# Designing a minibinder against Rhodomicrobium YbeY

The target was the endoribonuclease YbeY from Rhodomicrobium: MTPHMTVSETNTSSDPDPSGEGEPYRIGTDISIEDDRWVSVDGLEDLIPKLVAETLREAGLTPEDACVSVALMSGEQVRSLNKVFRSKDADTNVLSFPSPEAARSAVLEDEPAFLGDVALSYDAVVGEAQAQAKTPLQHTAHLVAHGVLHLVGFDHEADADADAMEAAERVILARFGIPDPYRDDTSNSAQTL

The starting design was a 63-residue minibinder: MKASLYIKFEIAKWYFSGMSKKEIIKELKKLLGNDDIDDDDLLKWLDKQIERIKYDKKNLKEF

Structure prediction before any mutation:
Amino acid sequence: MTPHMTVSETNTSSDPDPSGEGEPYRIGTDISIEDDRWVSVDGLEDLIPKLVAETLREAGLTPEDACVSVALMSGEQVRSLNKVFRSKDADTNVLSFPSPEAARSAVLEDEPAFLGDVALSYDAVVGEAQAQAKTPLQHTAHLVAHGVLHLVGFDHEADADADAMEAAERVILARFGIPDPYRDDTSNSAQTL
Amino acid sequence: MKASLYIKFEIAKWYFSGMSKKEIIKELKKLLGNDDIDDDDLLKWLDKQIERIKYDKKNLKEF
């Protein structure tokens, strides 16, 4: 297909609507499916906007004041991004591209601030989910929350920063019934000590 | 106007491989399927994308 221009959609309401027909608009989240295999991850497209909103709330932001772009890509596409932007010719699970607006904390009057982009690799995500005994949905949700936290200034360079970021991720994911991604109730805990 | 990450990636690939802005505009028109876009308008838009792409090179985060 020729390139597509994604029309940004802005949600006019911050309150969740409990209606059975779902959300009329994605609240500040623009999803681009660049690899059709992502369609097989049931429930993901419905989850991502809710997950982004909850991540923004946990970070102290109002979700309707912000926009995030999420790109669901192939491993080859993410490898190419990694090569172009980081000089690493290798796949990786998630890349986050914070916007300058996110760094300045300036919100344009009556317009949501664009916080940036999160790109996910299908091949890395599925391989890691399998290796960690997680569903692709669960692992993707963790990586989306992680990537959005980076857009809003969370980091894990120091141990204390990593602890705070992981704690935020646990809180966010628990609200969607997703198990603690750092919990080792499977085989992982038996080895980490 | 916001470019999709796919379009940003293609521009970054072309730009960092050394393509001129004129060559990039030609490829953009093919990619967008629209030869009717005014070249000066597209160049102004491209300049903004290149500034963002340079910012991304310095500021992107991995897991």

The site on YbeY included a helix bearing Leu81, Val84, Phe85 and Arg86, a strand running from Val94 to Pro98, and nearby Pro100, Asp117, His146 and His150. The binder met it with its first and third helices and its C-terminal tail. All structures and binding effects here were computed, and none was measured. Each design was built on the current lead and compared with it.

1. The predicted outcome of K2R + F9A was an improvement. The binder's Lys2 had made no lasting contact, whereas Arg2 formed a salt bridge with the target's Asp30 and lay against Phe114. In the first helix, Phe9 had covered the target's Ser80, Leu81 and Val84, while Ala9 only grazed Leu81. The bulky ring was apparently dispensable, though either mutation could have supplied the gain. This became the current lead.

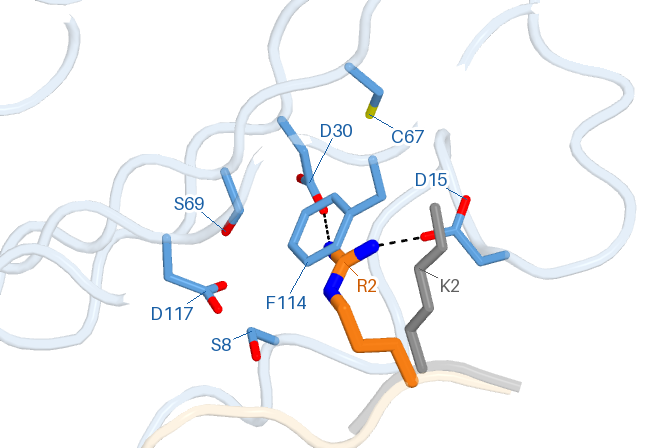
K2R near the target's Asp30 and Phe114, with the old side chain gray, the new one orange and target residues blue. The close-ups each come from a single predicted structure, whose polar contacts are dashed; the description keeps to bonds found in a majority of the models.

2. If I had to sum up the prediction for I53V + Y55E + L60I in a word, it'd be neutral. The binder's Val53 still met the target's Phe85, and Ile60 kept leucine's contacts with Phe85, Arg86, Leu95 and Phe97, as might be expected of conservative hydrophobic swaps. Glu55 lost tyrosine's hold on the target's Ser99 and Pro100, and the binder repositioned. The lead stayed.

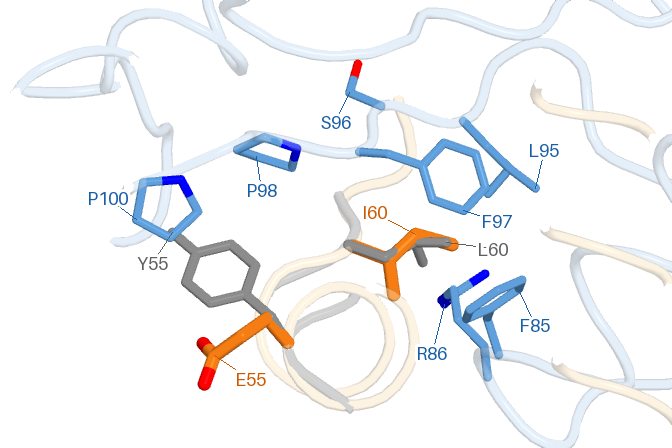
L60I and Y55E, with the target's Phe85, Arg86, Phe97 and Pro100.

3. As far as predicted binding went, S4G + Y55E + E62A was strongly detrimental. The binder's Glu62, in the tail, had formed a salt bridge with the target's Arg86, which alanine could not replace. Glu55 touched only Pro100, and position 4 made no stable contact either way. Since Y55E had just been part of a neutral design, the missing acid was a plausible cause, though a more flexible Gly4 could have contributed.

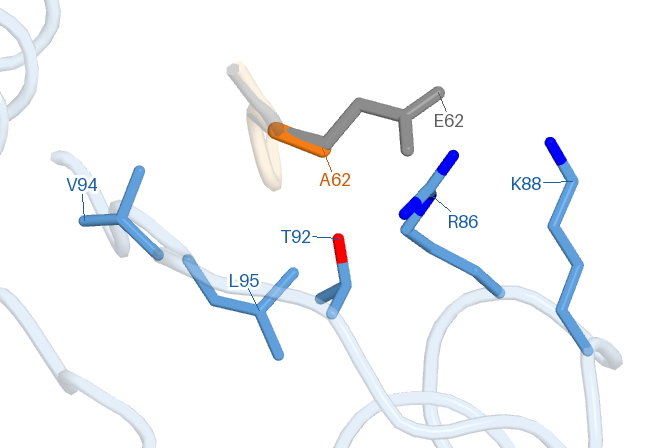
E62A beside the target's Arg86, Val94 and Leu95.

4. The modelled outcome of K57G + F63I was a large loss. The binder's Lys57 had hydrogen-bonded to the backbone of the target's Val84 and rested on Phe85. Glycine gave up nearly all of that, and it also tends to destabilize helices. At the binder's tip, Ile63 kept the target's Val94 and His146 but lost Asn93, His142 and Leu143. The binder moved, and either mutation could have been responsible.

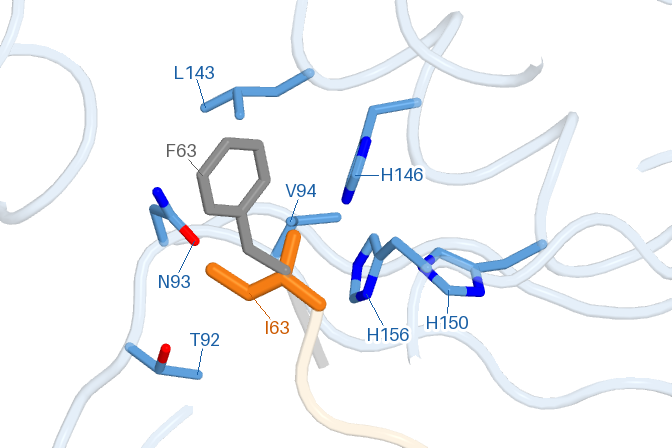
F63I among the target's Asn93, Val94, Leu143 and His146.

5. In a word, the prediction for D56T + L60I + F63N was better. The binder's Thr56 stayed against the target's Phe85 and Phe97 and added a hydrogen bond to the Pro98 backbone. Ile60 kept most of leucine's contacts, and Asn63 traded the ring's packing for a backbone hydrogen bond with the target's Val94. As the binder resettled, its Tyr55 and Asn59 reached Pro98. Removing a charge beside two aromatic rings may have helped, but no mutation was isolated. All three entered the current lead.

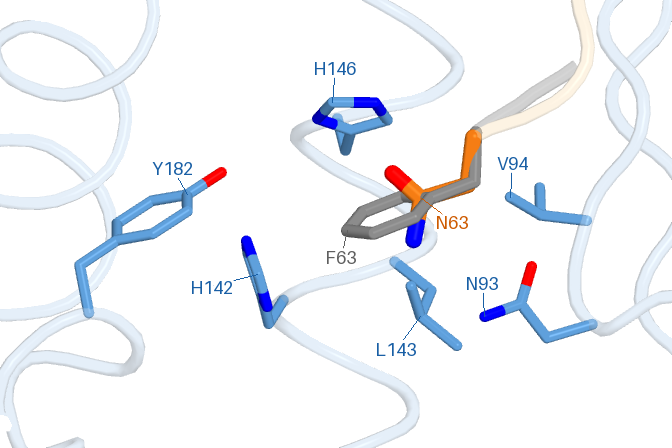
F63N beside the target's Asn93, Val94 and His146.

6. For expected binding, K8M + Y55I was detrimental. In the binder's first helix, Met8 exchanged lysine's salt bridge with the target's Asp117 for contact with Phe85. The binder's Tyr55 had spanned Pro98, Ser99 and Pro100, but Ile55 reached only Pro100. The binder shifted and lost its hydrogen bonds to the Pro98 and Val84 backbones. Aromatic rings stack well on proline, so losing tyrosine may have mattered.

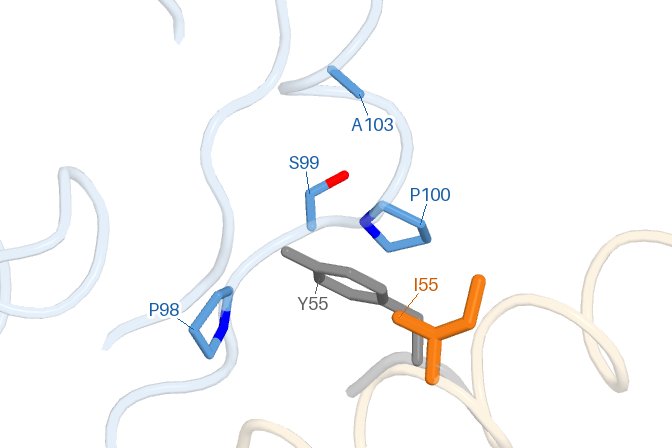
Y55I over the target's Pro98, Ser99 and Pro100.

7. The computed outcome of E62D was essentially no change. The binder's shorter Asp62 kept the salt bridge with the target's Arg86. It let go of Thr92 and Leu95, while its backbone gained a hydrogen bond to His150. This suggested that the charge mattered more than the reach. The lead kept Glu62.

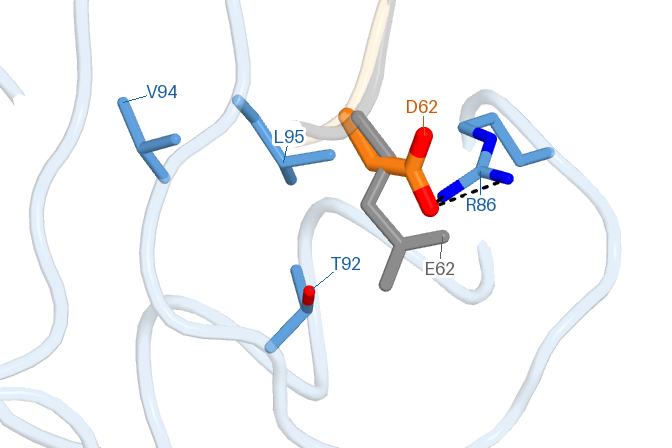
E62D with the target's Arg86, Thr92 and Leu95.

8. My one-word summary of the prediction for A3V would be neutral. Neither alanine nor valine at this position in the binder's N-terminal loop engaged the target consistently, so the extra hydrophobic bulk probably had nothing to bury itself against. The mutation was not kept.

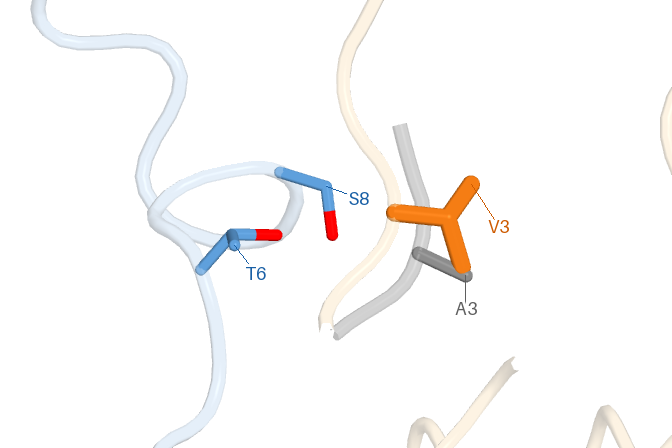
A3V near the target's Thr6 and Ser8.

9. As far as modelled binding went, R52A + K57E + E62L was detrimental. The binder's Ala52 lost arginine's salt bridge with the target's Glu101, and Glu57 lost lysine's hydrogen bond to the Val84 backbone. Leu62 still lay against the target's Arg86 but could not pair with its charge. With several polar interactions removed together, the cost could not be assigned to any one.

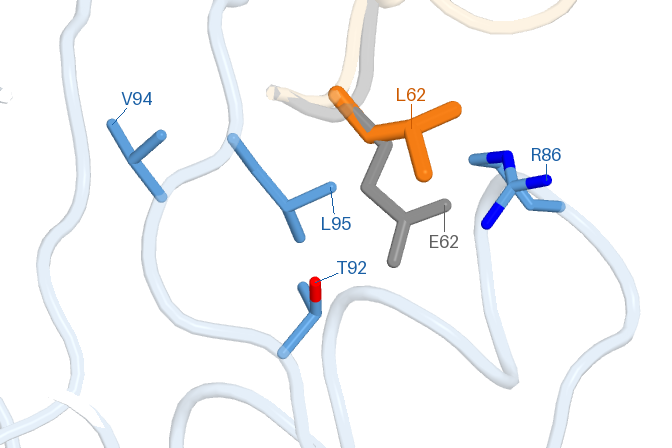
E62L with the target's Arg86, Thr92 and Leu95.

10. The predicted result of L5H + L31F + I60V was a large loss. The binder's Leu5 had nestled against the target's Leu81, Phe97 and Asp117. His5 hydrogen-bonded to Asp117 and touched Ala71, but left both hydrophobic partners. Val60 kept isoleucine's contacts, and position 31, in the second helix, stayed off the interface as the binder moved. A polar ring in a greasy patch seemed the likeliest problem, although Phe31 might have disturbed the binder's fold.

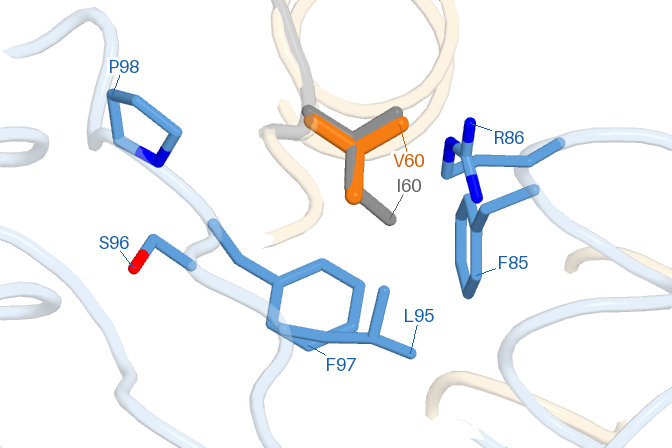
I60V among the target's Phe85, Arg86 and Phe97.

11. Summed up briefly, M1S + Y55A + E62D was predicted to be much worse. The binder's Ser1 gained a hydrogen bond to the target's Asp17, and Asp62 kept the Arg86 salt bridge. Ala55 lost Pro98 and Ser99, and the binder shifted, pulling its Thr56 off the target's Phe85. Because E62D alone had been neutral, suspicion fell mainly on the missing tyrosine ring.

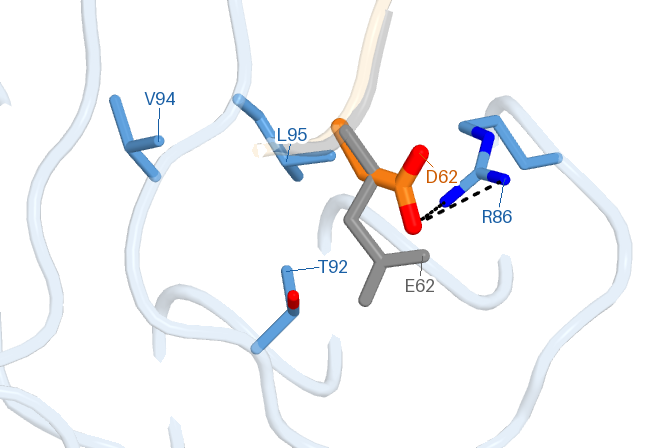
E62D beside the target's Arg86, Thr92 and Leu95.

12. For predicted binding, K8L was beneficial. The binder's Leu8 gave up the salt bridge with the target's Asp117 and settled against Phe85. The binder's Arg52 switched from Glu101 to Asp117, and its Ile53 regained Phe85, although the hydrogen bonds to the Pro98 and Val84 backbones disappeared. The gain plausibly came from covering the aromatic ring while still giving Asp117 a partner. Met8 had also reached Phe85 in design 6, which made Y55I the likelier liability there. Leu8 joined the current lead.

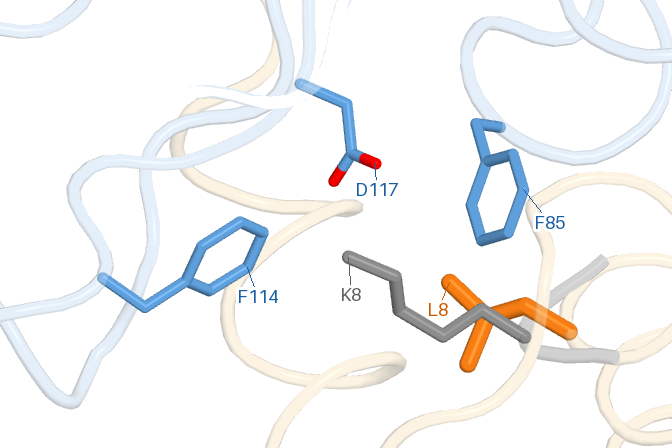
K8L with the target's Phe85, Phe114 and Asp117.

13. The computed outcome of R52K + Y55Q + K61V was a large loss. Despite keeping its charge, the binder's Lys52 did not hold the target's Asp117, perhaps because it lacked arginine's reach and forked tip. Gln55 retained only Pro100, and the binder's Leu8 came off Phe85. Val61 preserved lysine's backbone hydrogen bond with the target's Ser96 and its contact with His150, so the other two mutations looked more suspect.

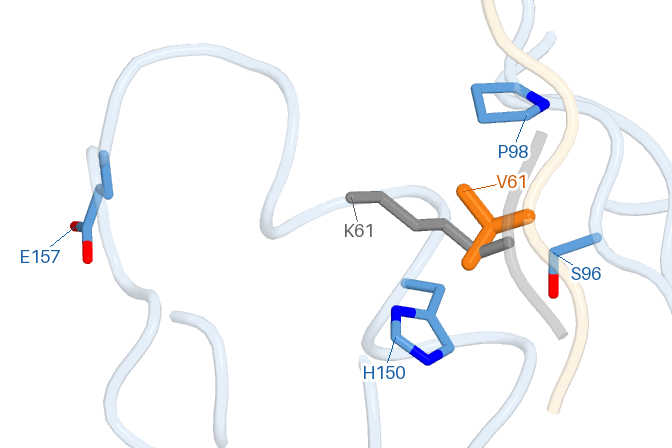
K61V near the target's Ser96 and His150.

14. In a word, the prediction for R2E + T56V was neutral. The binder's Glu2 stayed against the target's Phe114 and gained backbone hydrogen bonds with Thr6, but sat near the like-charged Glu101. Val56, similar in shape to threonine, kept the target's Phe85 and Phe97. Unless opposing effects cancelled, neither the positive charge at 2 nor the hydroxyl at 56 was essential. The lead was unchanged.

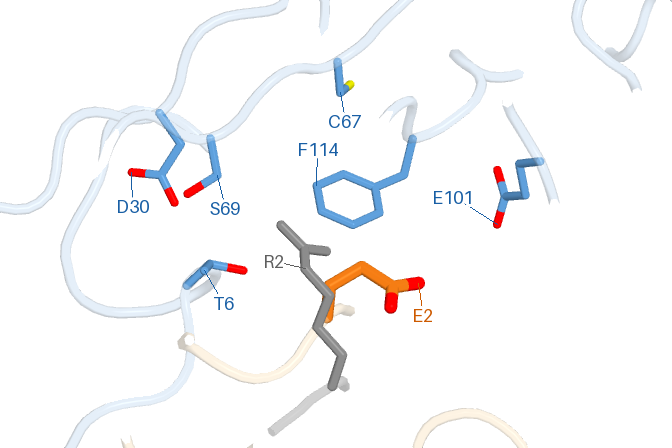
R2E among the target's Thr6, Glu101 and Phe114.

15. As far as expected binding went, L5V + K61G + N63H was strongly detrimental. In this lead, the binder's Asn63 had hydrogen-bonded to the target's Thr92 and Asn93, and through its backbone to Val94, His146 and His156. His63 lost that network and leaned on Asn93, His142, Leu143 and His146 instead. Gly61 kept the Ser96 bond but lost His150, while Val5 retained leucine's partners. The damage probably lay in the tail, through lost hydrogen bonds, added flexibility or both.

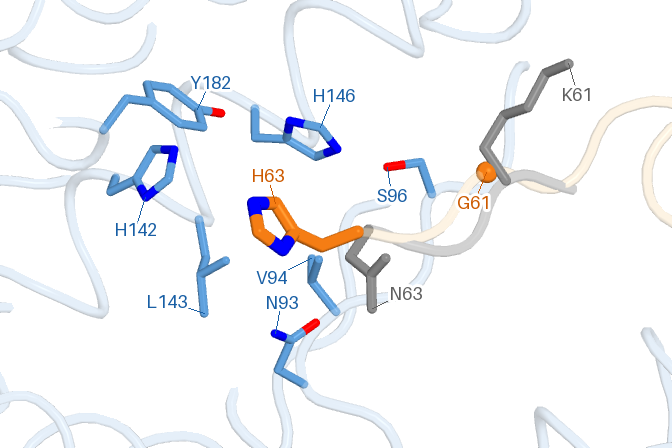
N63H and K61G, with the target's Asn93, Val94, Ser96 and His146.

16. The modelled result of E51D was no real change. In the binder's third helix, Glu51 had formed a salt bridge with the target's Arg104, which the shorter Asp51 did not make. That pairing evidently added little, as is common for salt bridges exposed to water. The lead kept Glu51.

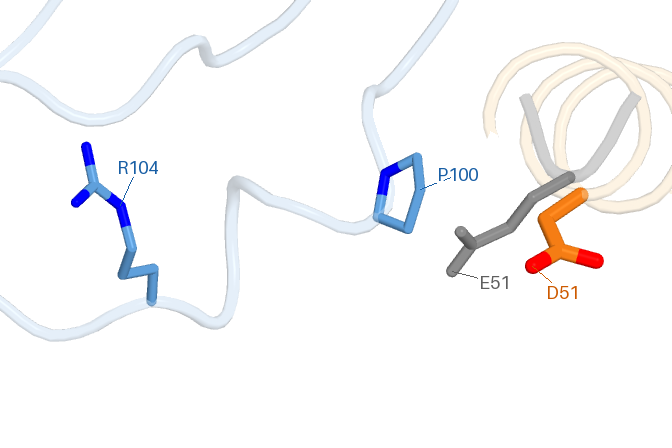
E51D near the target's Pro100 and Arg104.

17. If I had to sum up the prediction for Y55Q + E62Y, it'd be much worse. The binder's Gln55 again lost the target's Pro98 and Ser99. Tyr62 touched Arg86 but gave up the salt bridge, along with the Thr92 hydrogen bond and the Leu95 contact. New polar contacts elsewhere did not appear to make up for weakening these two positions together.

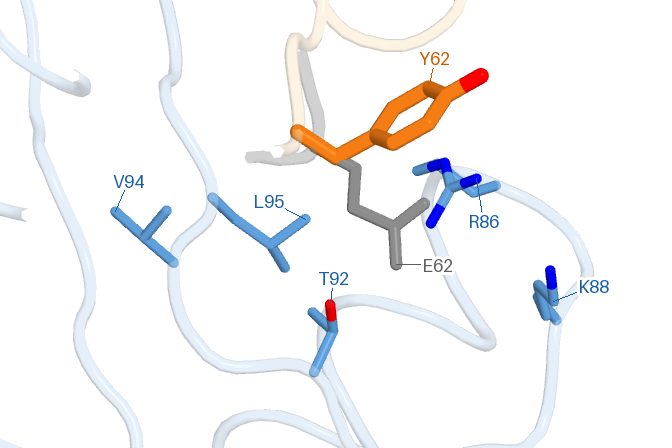
E62Y with the target's Arg86, Thr92 and Leu95.

The best design overall was design 12, carrying K2R + K8L + F9A + D56T + L60I + F63N. It was predicted to bind far better than the start, with a confidently modelled interface.

Its sequence was: MRASLYILAEIAKWYFSGMSKKEIIKELKKLLGNDDIDDDDLLKWLDKQIERIKYTKKNIKEN

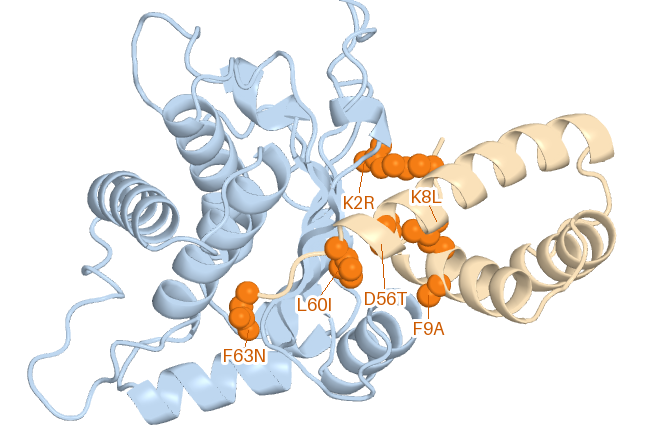
The final complex, with the target pale blue, the binder pale orange and side chains that differ from the start shown as orange spheres.

For this target, the predictions favored hydrophobic cover over YbeY's Leu81, Phe85 and Phe97. The binder supplied it with Leu5, Leu8, Ala12, Ile53 and Ile60, with threonine or valine at 56 and Lys57 alongside. Leucine in place of lysine at 8 was the only gain traced to a single mutation.

Around that core, the predictions favored binder Arg52 facing the target's Asp117, an acid at 62 facing Arg86, and Tyr55 across Pro98 to Pro100. The tail did best with backbone hydrogen bonds to the target's Val94 and Ser96 and a small, polar Asn63. Binder positions 2, 3 and 51 tolerated the changes tried.

The changes to avoid were removing the acid at 62, putting histidine at 5 or 63, putting glycine at 57 or 61, and replacing Arg52. Replacing Tyr55 also accompanied a predicted loss every time once it had reached Pro98. These warnings all came from combined mutations, so each remained an inference about the individual position.